Client: How does a binder cover exposed hydrophobic side chains while satisfying the polar backbone around them? That is the problem at this site on a putative nuclease of a predicted toxin-antitoxin system from Spirosomataceae.

The target sequence: MRILIDMNLSPVWVQYFTENAFVSKHWSEIGKATDPDRVIFEYANQNGFVVFTHDLDFGAILAATNAKAPSVFQIRSQNLLPEAIGPTVLKCLRDYAGFLNSGCLITLFDQKSKIRLLPLN

My starting 68-residue minibinder: QLTKEEFMEMIVKAYRENKEKYEHDYDPIIDDLDDYVESVVKGLSKKDAKKFKKYYKEFKKVVEEERQ

This is the structural model for those sequences.
């Protein structure tokens, strides 16, 4: 699995994922900060990335398009940095790898997660 | 060797096929999936069969929450 980090999350996540044996890219390495979410979404779908985001907009795109991919991992915790939520994120990625490879929406709150299989409808 | 990841991918695929086949009627979707999983684990060691049945219970919990 490959992780695409949205512009609204810190690029420090790239190093954190690398140190923990996950392949990732931050959108700033690929496109422009002003690119709309649908451009990021389509790139992730075409290139087999899981979208890693704080934003609810990717979930809304999944619902509106009834898409089977990409998988979206939303973090909705109070602190969005690896030193706070990193271990919880890694546990979710490892525990739910089969769902993430098949197409799902994961929403991670501080210590609780919710999983919905794609398509949402 | 069947991994947890591969098994979950097989189950998700079968579930999606059953959703189409049974027009999103939950009961026959799950009944058919139960039979499919039983056939998959029947060919495994006793230890592996127990482990993969546990993974299938995790899957069913996820799809049950979707129906809320």
């Amino acid at each position: 699995m490959r992780i695409l980090i949205d512009m609204n999350l810190s690029p420090v996540w790239v190093q954190y994922f690398t140190e923990n044996a996950f392949v990732s890219k931050h959108w700033s390495e690929i496109g422009k900060a002003t690119d709309p979410d649908r451009v990021i979404f389509e790139y992730a779908n075409q290139n087999g990335f899981v979208v890693f985001t704080h934003d609810l907009d990717f979930g809304a795109i999944l619902a509106a398009t009834n898409a089977k991919a990409p998988s979206v991992f939303q973090i909705r915790s109070q602190n969005l940095l690896p030193e706070a939520i990193g271990p919880t994120v890694l546990k979710c990625l490892r525990d739910y790898a089969g769902f993430l490879n098949s197409g799902c929406l994961i929403t991670l709150f501080d210590q609780k997660s919710k999983i919905r299989l794609l398509p949402l409808n | 060797q069947l991994t947890k990841e591969e098994f979950m991918e097989m189950i998700v695929k079968a579930y999606r096929e059953n959703k189409e086949k049974y027009e999103h009627d939950y009961d026959p979707i799950i009944d058919d999936l139960d039979d499919y999983v039983e056939s998959v684990v029947k060919g495994l060691s006793k230890k592996d069969a127990k482990k993969f049945k546990k993974y299938y219970k995790e899957f069913k919990k996820v799809v049950e929450e979707e129906r809320q």

Consultant: The structures here are computed, so every binding effect is a prediction rather than a measurement. Binder helices 1 and 3 meet a target helix, loop and strand spanning Asp95 to Gly103 and Ile115 to Leu120; numbers in those ranges always mean target residues.

Client: Is the E9S, R16S variant a poorer binder than its parent, the best design so far?

Consultant: Yes, it is predicted to be poorer. On helix 1, Glu9 hydrogen-bonds to target Asn101, and Arg16 to the backbone of Ser102, Gly103 and Leu118. Serines probably cannot reach as far, but the variant has no reliable placement to confirm this.

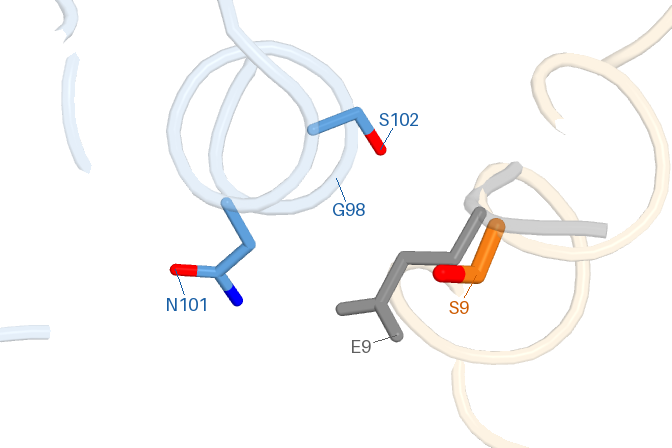
E9S overlaid on the parent pose near Gly98, Asn101 and Ser102, with the old side chain gray, the new orange and target residues blue. Throughout, dashed lines are the polar contacts of just the one model drawn; a bond that most other predictions lack is treated as absent in the text.

Client: Should I prioritize K4Y, Y15F and V62A?

Consultant: No, predicted binding falls. In the parent, Lys4 grazes target Asp95, Tyr15 rests on Leu117, and Val62 covers Phe99 and Ile115. Alanine may leave a hydrophobic gap, though the new pose is uncertain and no mutation is isolated.

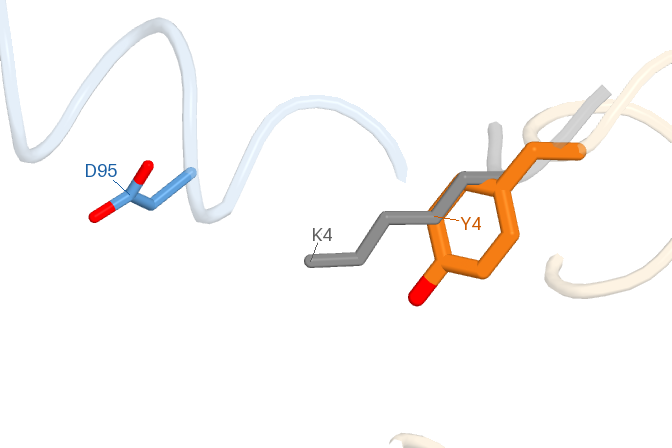
K4Y overlaid on the parent pose near target Asp95.

Client: True or false: E66Y would favor binding.

Consultant: False; it is expected to disfavor binding. Glu66 on helix 3 lies against target Leu117 and hydrogen-bonds to its backbone. A bulky ring may fit that arrangement poorly, although no dependable pose emerges.

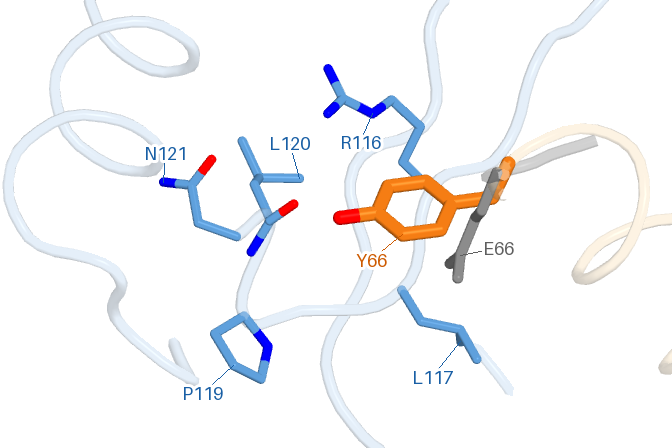
E66Y overlaid on the parent pose near target Arg116 and Leu117.

Client: Is the R16Q, F59Y variant a poorer binder?

Consultant: Yes, it is modelled as poorer, with its placement unresolved. Glutamine may fall short of Arg16's backbone partners, while tyrosine adds a hydroxyl where Phe59 meets the target's nonpolar Phe99 and Leu117.

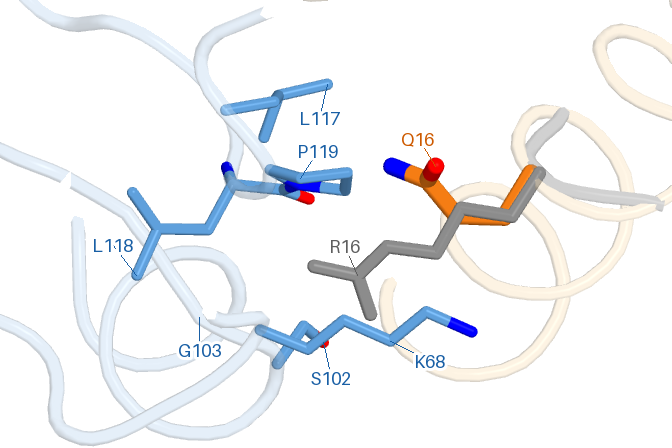
R16Q overlaid on the parent pose near target Ser102, Gly103 and Leu118.

Client: Should I prioritize M8I, R16N and E66V?

Consultant: No, computed binding falls. Met8 lies over target Gly98 and Phe99. Isoleucine changes that shape, asparagine shortens position 16, and valine's side chain cannot hydrogen-bond to Leu117. Without a trustworthy pose, any could be responsible.

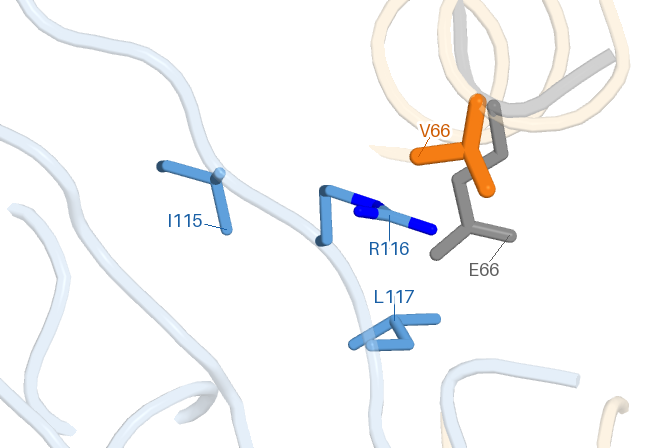
E66V overlaid on the parent pose near target Ile115, Arg116 and Leu117.

Client: True or false: D27E with E66Q would favor binding.

Consultant: True, by a large predicted margin, and this becomes the parent. Position 27 on helix 2 has no steady target contact either way. Gln66 keeps the Leu117 contacts and adds packing against target Arg116. A neutral amide can both donate and accept hydrogen bonds and may be easier to bury than a carboxylate, though the mutations arrive together.

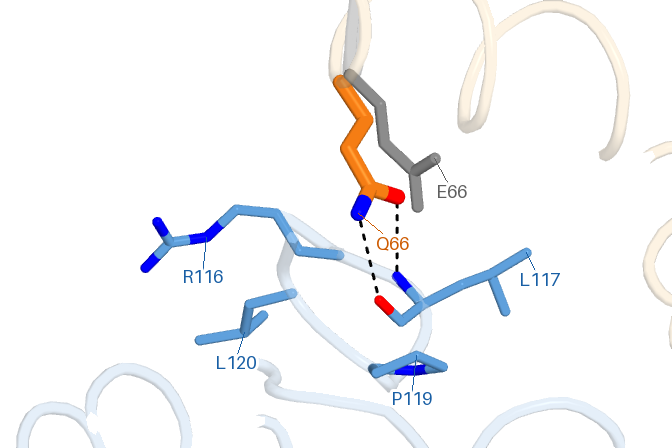
E66Q beside target Arg116 and Leu117.

Client: Is V63M a poorer binder than this parent?

Consultant: Yes, far poorer in the prediction. Val63 only brushes target Leu117. Methionine settles against it, but Glu9 loses its packing with Asn101 and Arg16 its bond to Gly103. Extra bulk on helix 3 may displace helix 1.

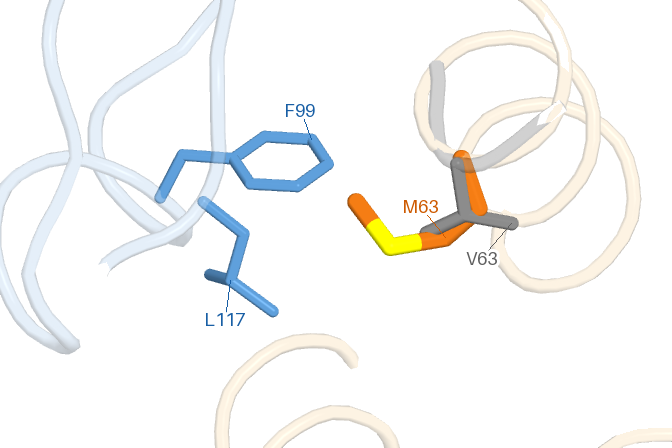
V63M beside target Phe99 and Leu117.

Client: Should I prioritize M8Q?

Consultant: Yes, predicted binding rises, and Gln8 is carried forward. It keeps methionine's contacts with target Gly98 and Phe99, reaches Tyr96, and hydrogen-bonds to the backbone of Asp95 and Gly98. Satisfying those polar groups apparently outweighs the lost packing of Val12 against Leu117 and Val62 against Phe99.

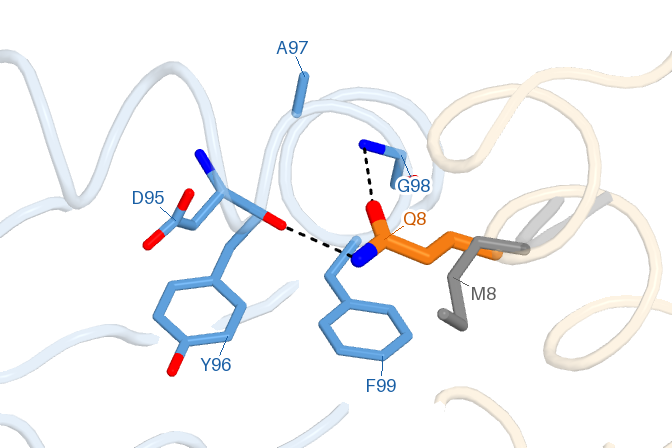
M8Q beside target Asp95, Tyr96, Gly98 and Phe99.

Client: True or false: Q8T, R16N and Q66V would favor binding.

Consultant: False; they strongly disfavor it in the model, which finds no convincing pose. All three parent residues hydrogen-bond to target backbone. Threonine and asparagine are probably too short, and valine lacks a polar tip.

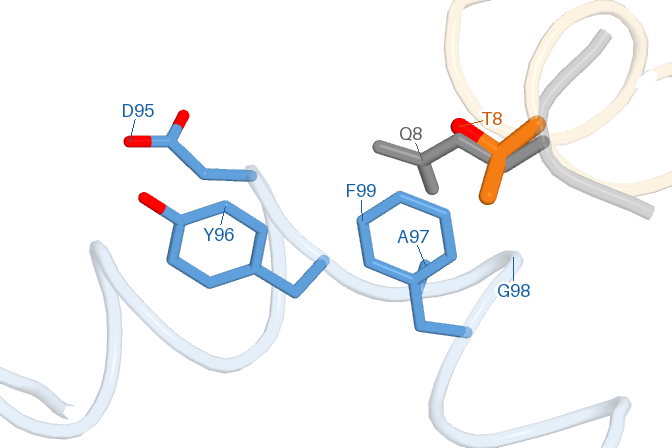
Q8T overlaid on the parent pose near target Asp95 and Gly98.

Client: Is R16Q alone a poorer binder?

Consultant: Yes, it is predicted to be far poorer. Its placement is unclear, but the loss belongs to position 16. Arginine's length and multiple donors likely let it bridge target Ser102, Gly103 and Leu118 as glutamine cannot.

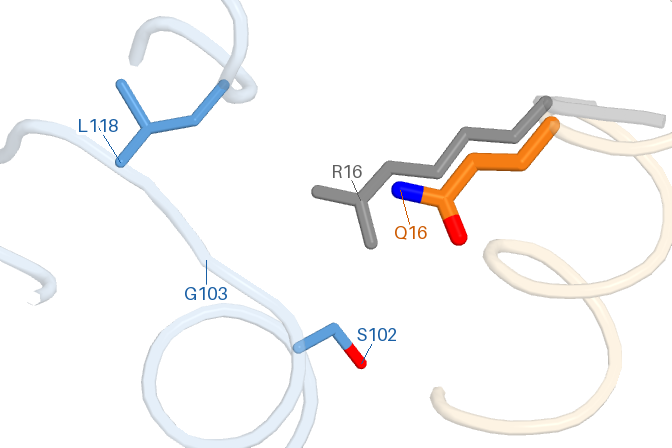
R16Q overlaid on the parent pose near target Ser102, Gly103 and Leu118.

Client: Should I prioritize Q8M with E9Y?

Consultant: No, expected binding falls sharply. Met8 gives up the backbone bonds, and Tyr9 merely skims target Ser102, whereas Glu9 engages Gly98 and Asn101. Val12 regains Leu117 and Val62 regains Phe99, but Val12 loses Phe99 and Arg16 loses Gly103. The recovered packing seems a poor exchange.

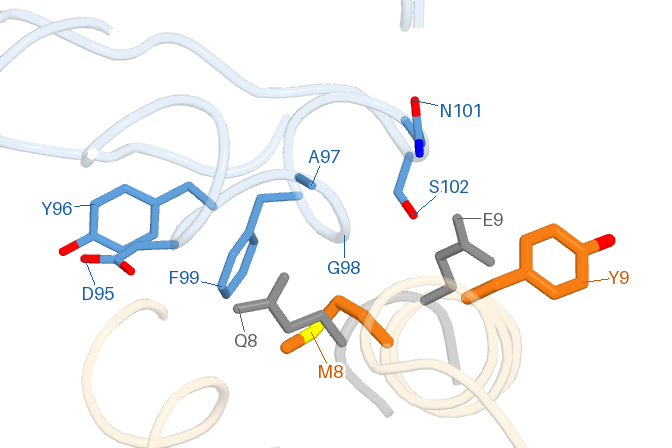
Q8M and E9Y beside target Gly98, Phe99, Asn101 and Ser102.

Client: True or false: Q8F, E9T and V62W would favor binding.

Consultant: False; computed binding is much weaker. Both new rings contact target Tyr96 and Phe99, and Lys4 gains a salt bridge to Asp95. However, Gln8's backbone bonds vanish, as do the bonds from Glu5 and Glu9 to Asn101. Aromatic bulk apparently cannot replace that polar network.

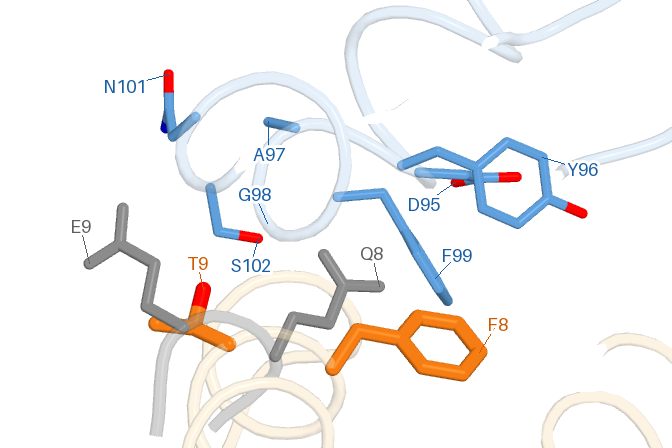
Q8F and E9T beside target Tyr96, Gly98, Phe99 and Asn101.

Client: Is F59Y alone a poorer binder?

Consultant: Yes, much poorer as modelled. Tyr59 still meets target Phe99 and Leu117, and new contacts appear, including a bond from Tyr15 to the Pro119 backbone. Yet Glu9 loses Asn101 and Arg16 loses Gly103, suggesting that accommodating the hydroxyl shifts helix 1.

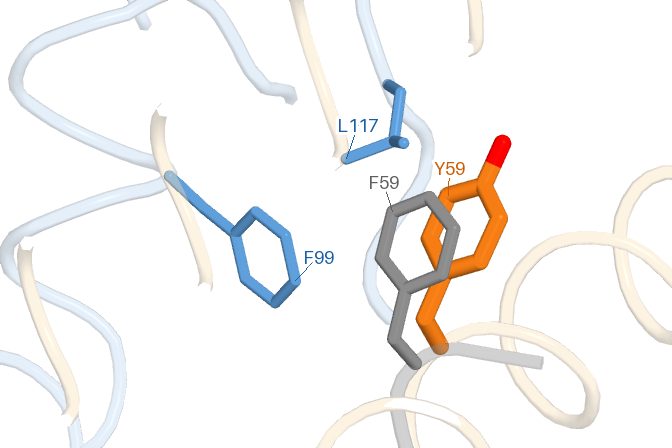
F59Y beside target Phe99 and Leu117.

Client: Should I prioritize Q8M with Q66E?

Consultant: No, predicted binding drops steeply, with no reliable pose. Both amides that bond to target backbone are gone, leaving the starting sequence plus D27E. That suggests D27E alone does not explain the earlier gain.

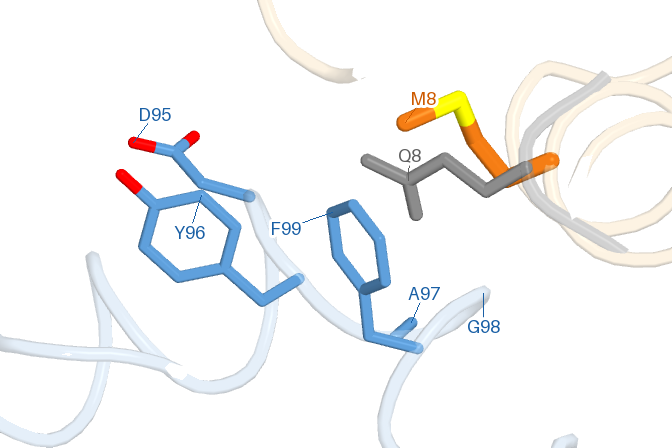
Q8M with target Asp95, Gly98 and Phe99.

Client: True or false: Q8M, K53R and Q66E would favor binding.

Consultant: False; they are expected to disfavor it greatly, and the pose is again uncertain. Lys53 on helix 3 has no lasting target contact, and arginine there seems unable to offset losing both glutamines.

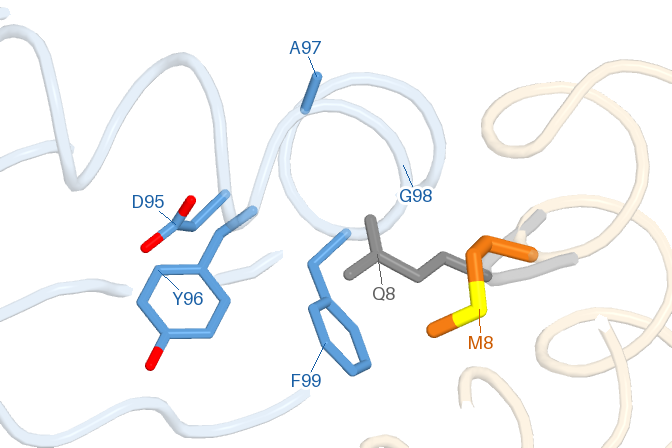
Q8M with target Asp95 through Phe99.

Client: Is the G43K, V62I, E65D variant a poorer binder?

Consultant: No, it is predicted to be better, and all three mutations join the parent. Ile62 keeps valine's contact with target Ile115 and also reaches Phe99, plausibly filling a small hydrophobic gap. Positions 43 and 65 make no steady target contact before or after, but could contribute through the binder's helices.

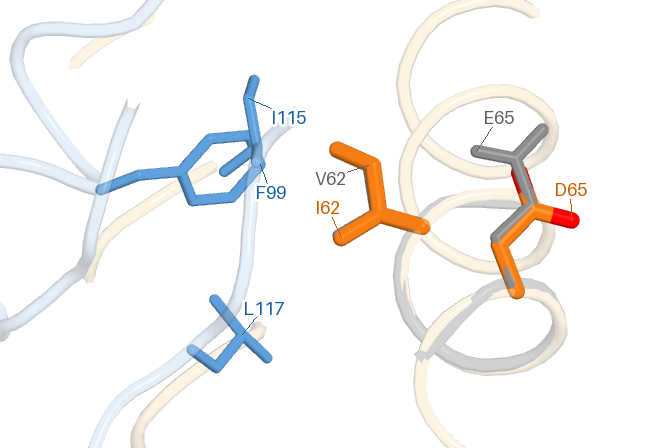
V62I and E65D with target Phe99, Ile115 and Leu117.

Client: Should I prioritize E9S, V12N and R16L?

Consultant: No, modelled binding falls a long way. Ser9 trades target Asn101 for a backbone bond to Gly98, and Asn12 keeps valine's Phe99 contact while bonding to Ser102. Leu16, however, hardly reaches Leu118 and Pro119. The new bonds probably cannot repay the loss of arginine's bridge.

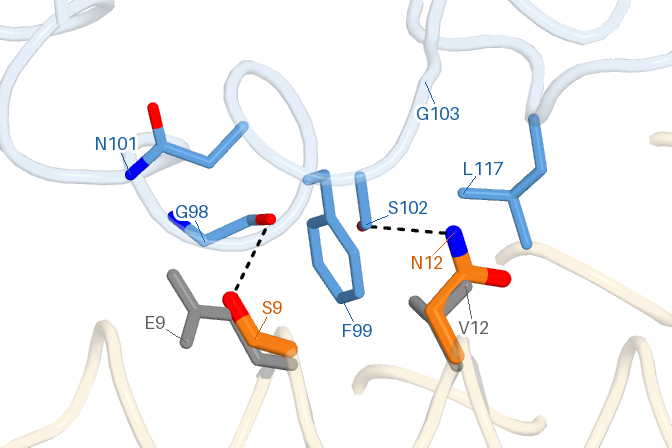
V12N and E9S beside target Gly98, Phe99, Asn101 and Ser102.

Client: True or false: Q8M with E20L would favor binding.

Consultant: False; predicted binding is far weaker. Met8 touches target Gly98 and Phe99 but loses Tyr96 and the backbone bonds, although Val12 regains Leu117. Position 20 has no steady target contact with either residue, so Q8M is the likelier cause.

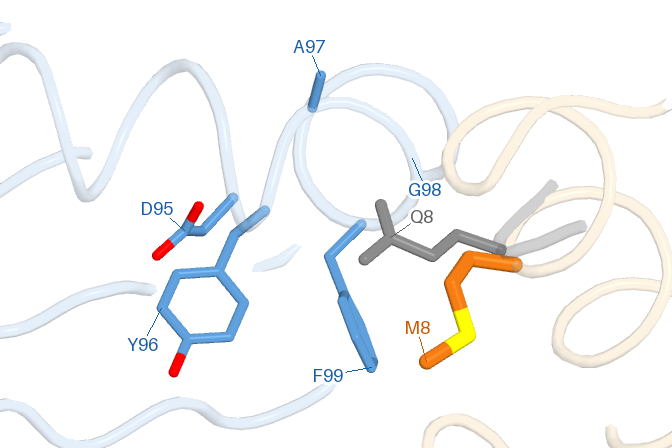
Q8M beside target Asp95, Tyr96, Gly98 and Phe99.

Client: Which design comes out best overall?

Consultant: The one carrying M8Q, D27E, G43K, V62I, E65D and E66Q. It has a confidently modelled interface and is predicted to bind far better than the start.

Its sequence: QLTKEEFQEMIVKAYRENKEKYEHDYEPIIDDLDDYVESVVKKLSKKDAKKFKKYYKEFKKIVEDQRQ

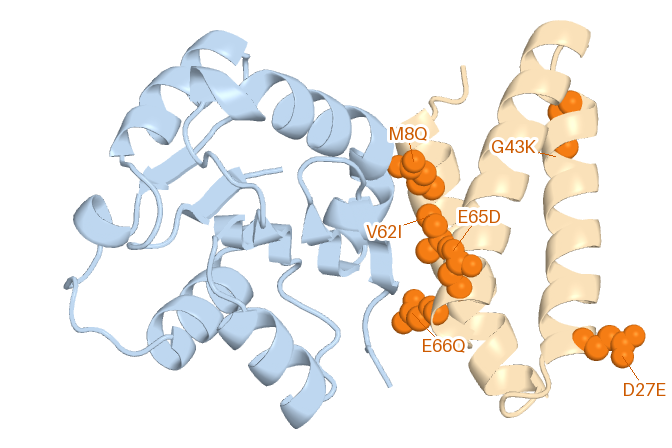
The final complex, with the target pale blue, the binder pale orange and side chains that differ from the start as orange spheres.

Client: What does this target want from a binder?

Consultant: The predictions favor long polar side chains that reach its backbone: glutamine at binder position 8 for Asp95 and Gly98, arginine at 16 for Ser102, Gly103 and Leu118, and glutamine at 66 for Leu117. Glu5 and Glu9 add hydrogen bonds to target Asn101.

Between these anchors, they favor closely fitted hydrophobic packing, with binder Val12, Tyr15, Phe59 and Ile62 covering target Phe99, Ile115 and Leu117. They argue against shortening Arg16, exchanging Gln8 for a nonpolar residue, adding a hydroxyl at 59 or placing methionine at 63. Added packing looks useful only when the polar anchors stay in place.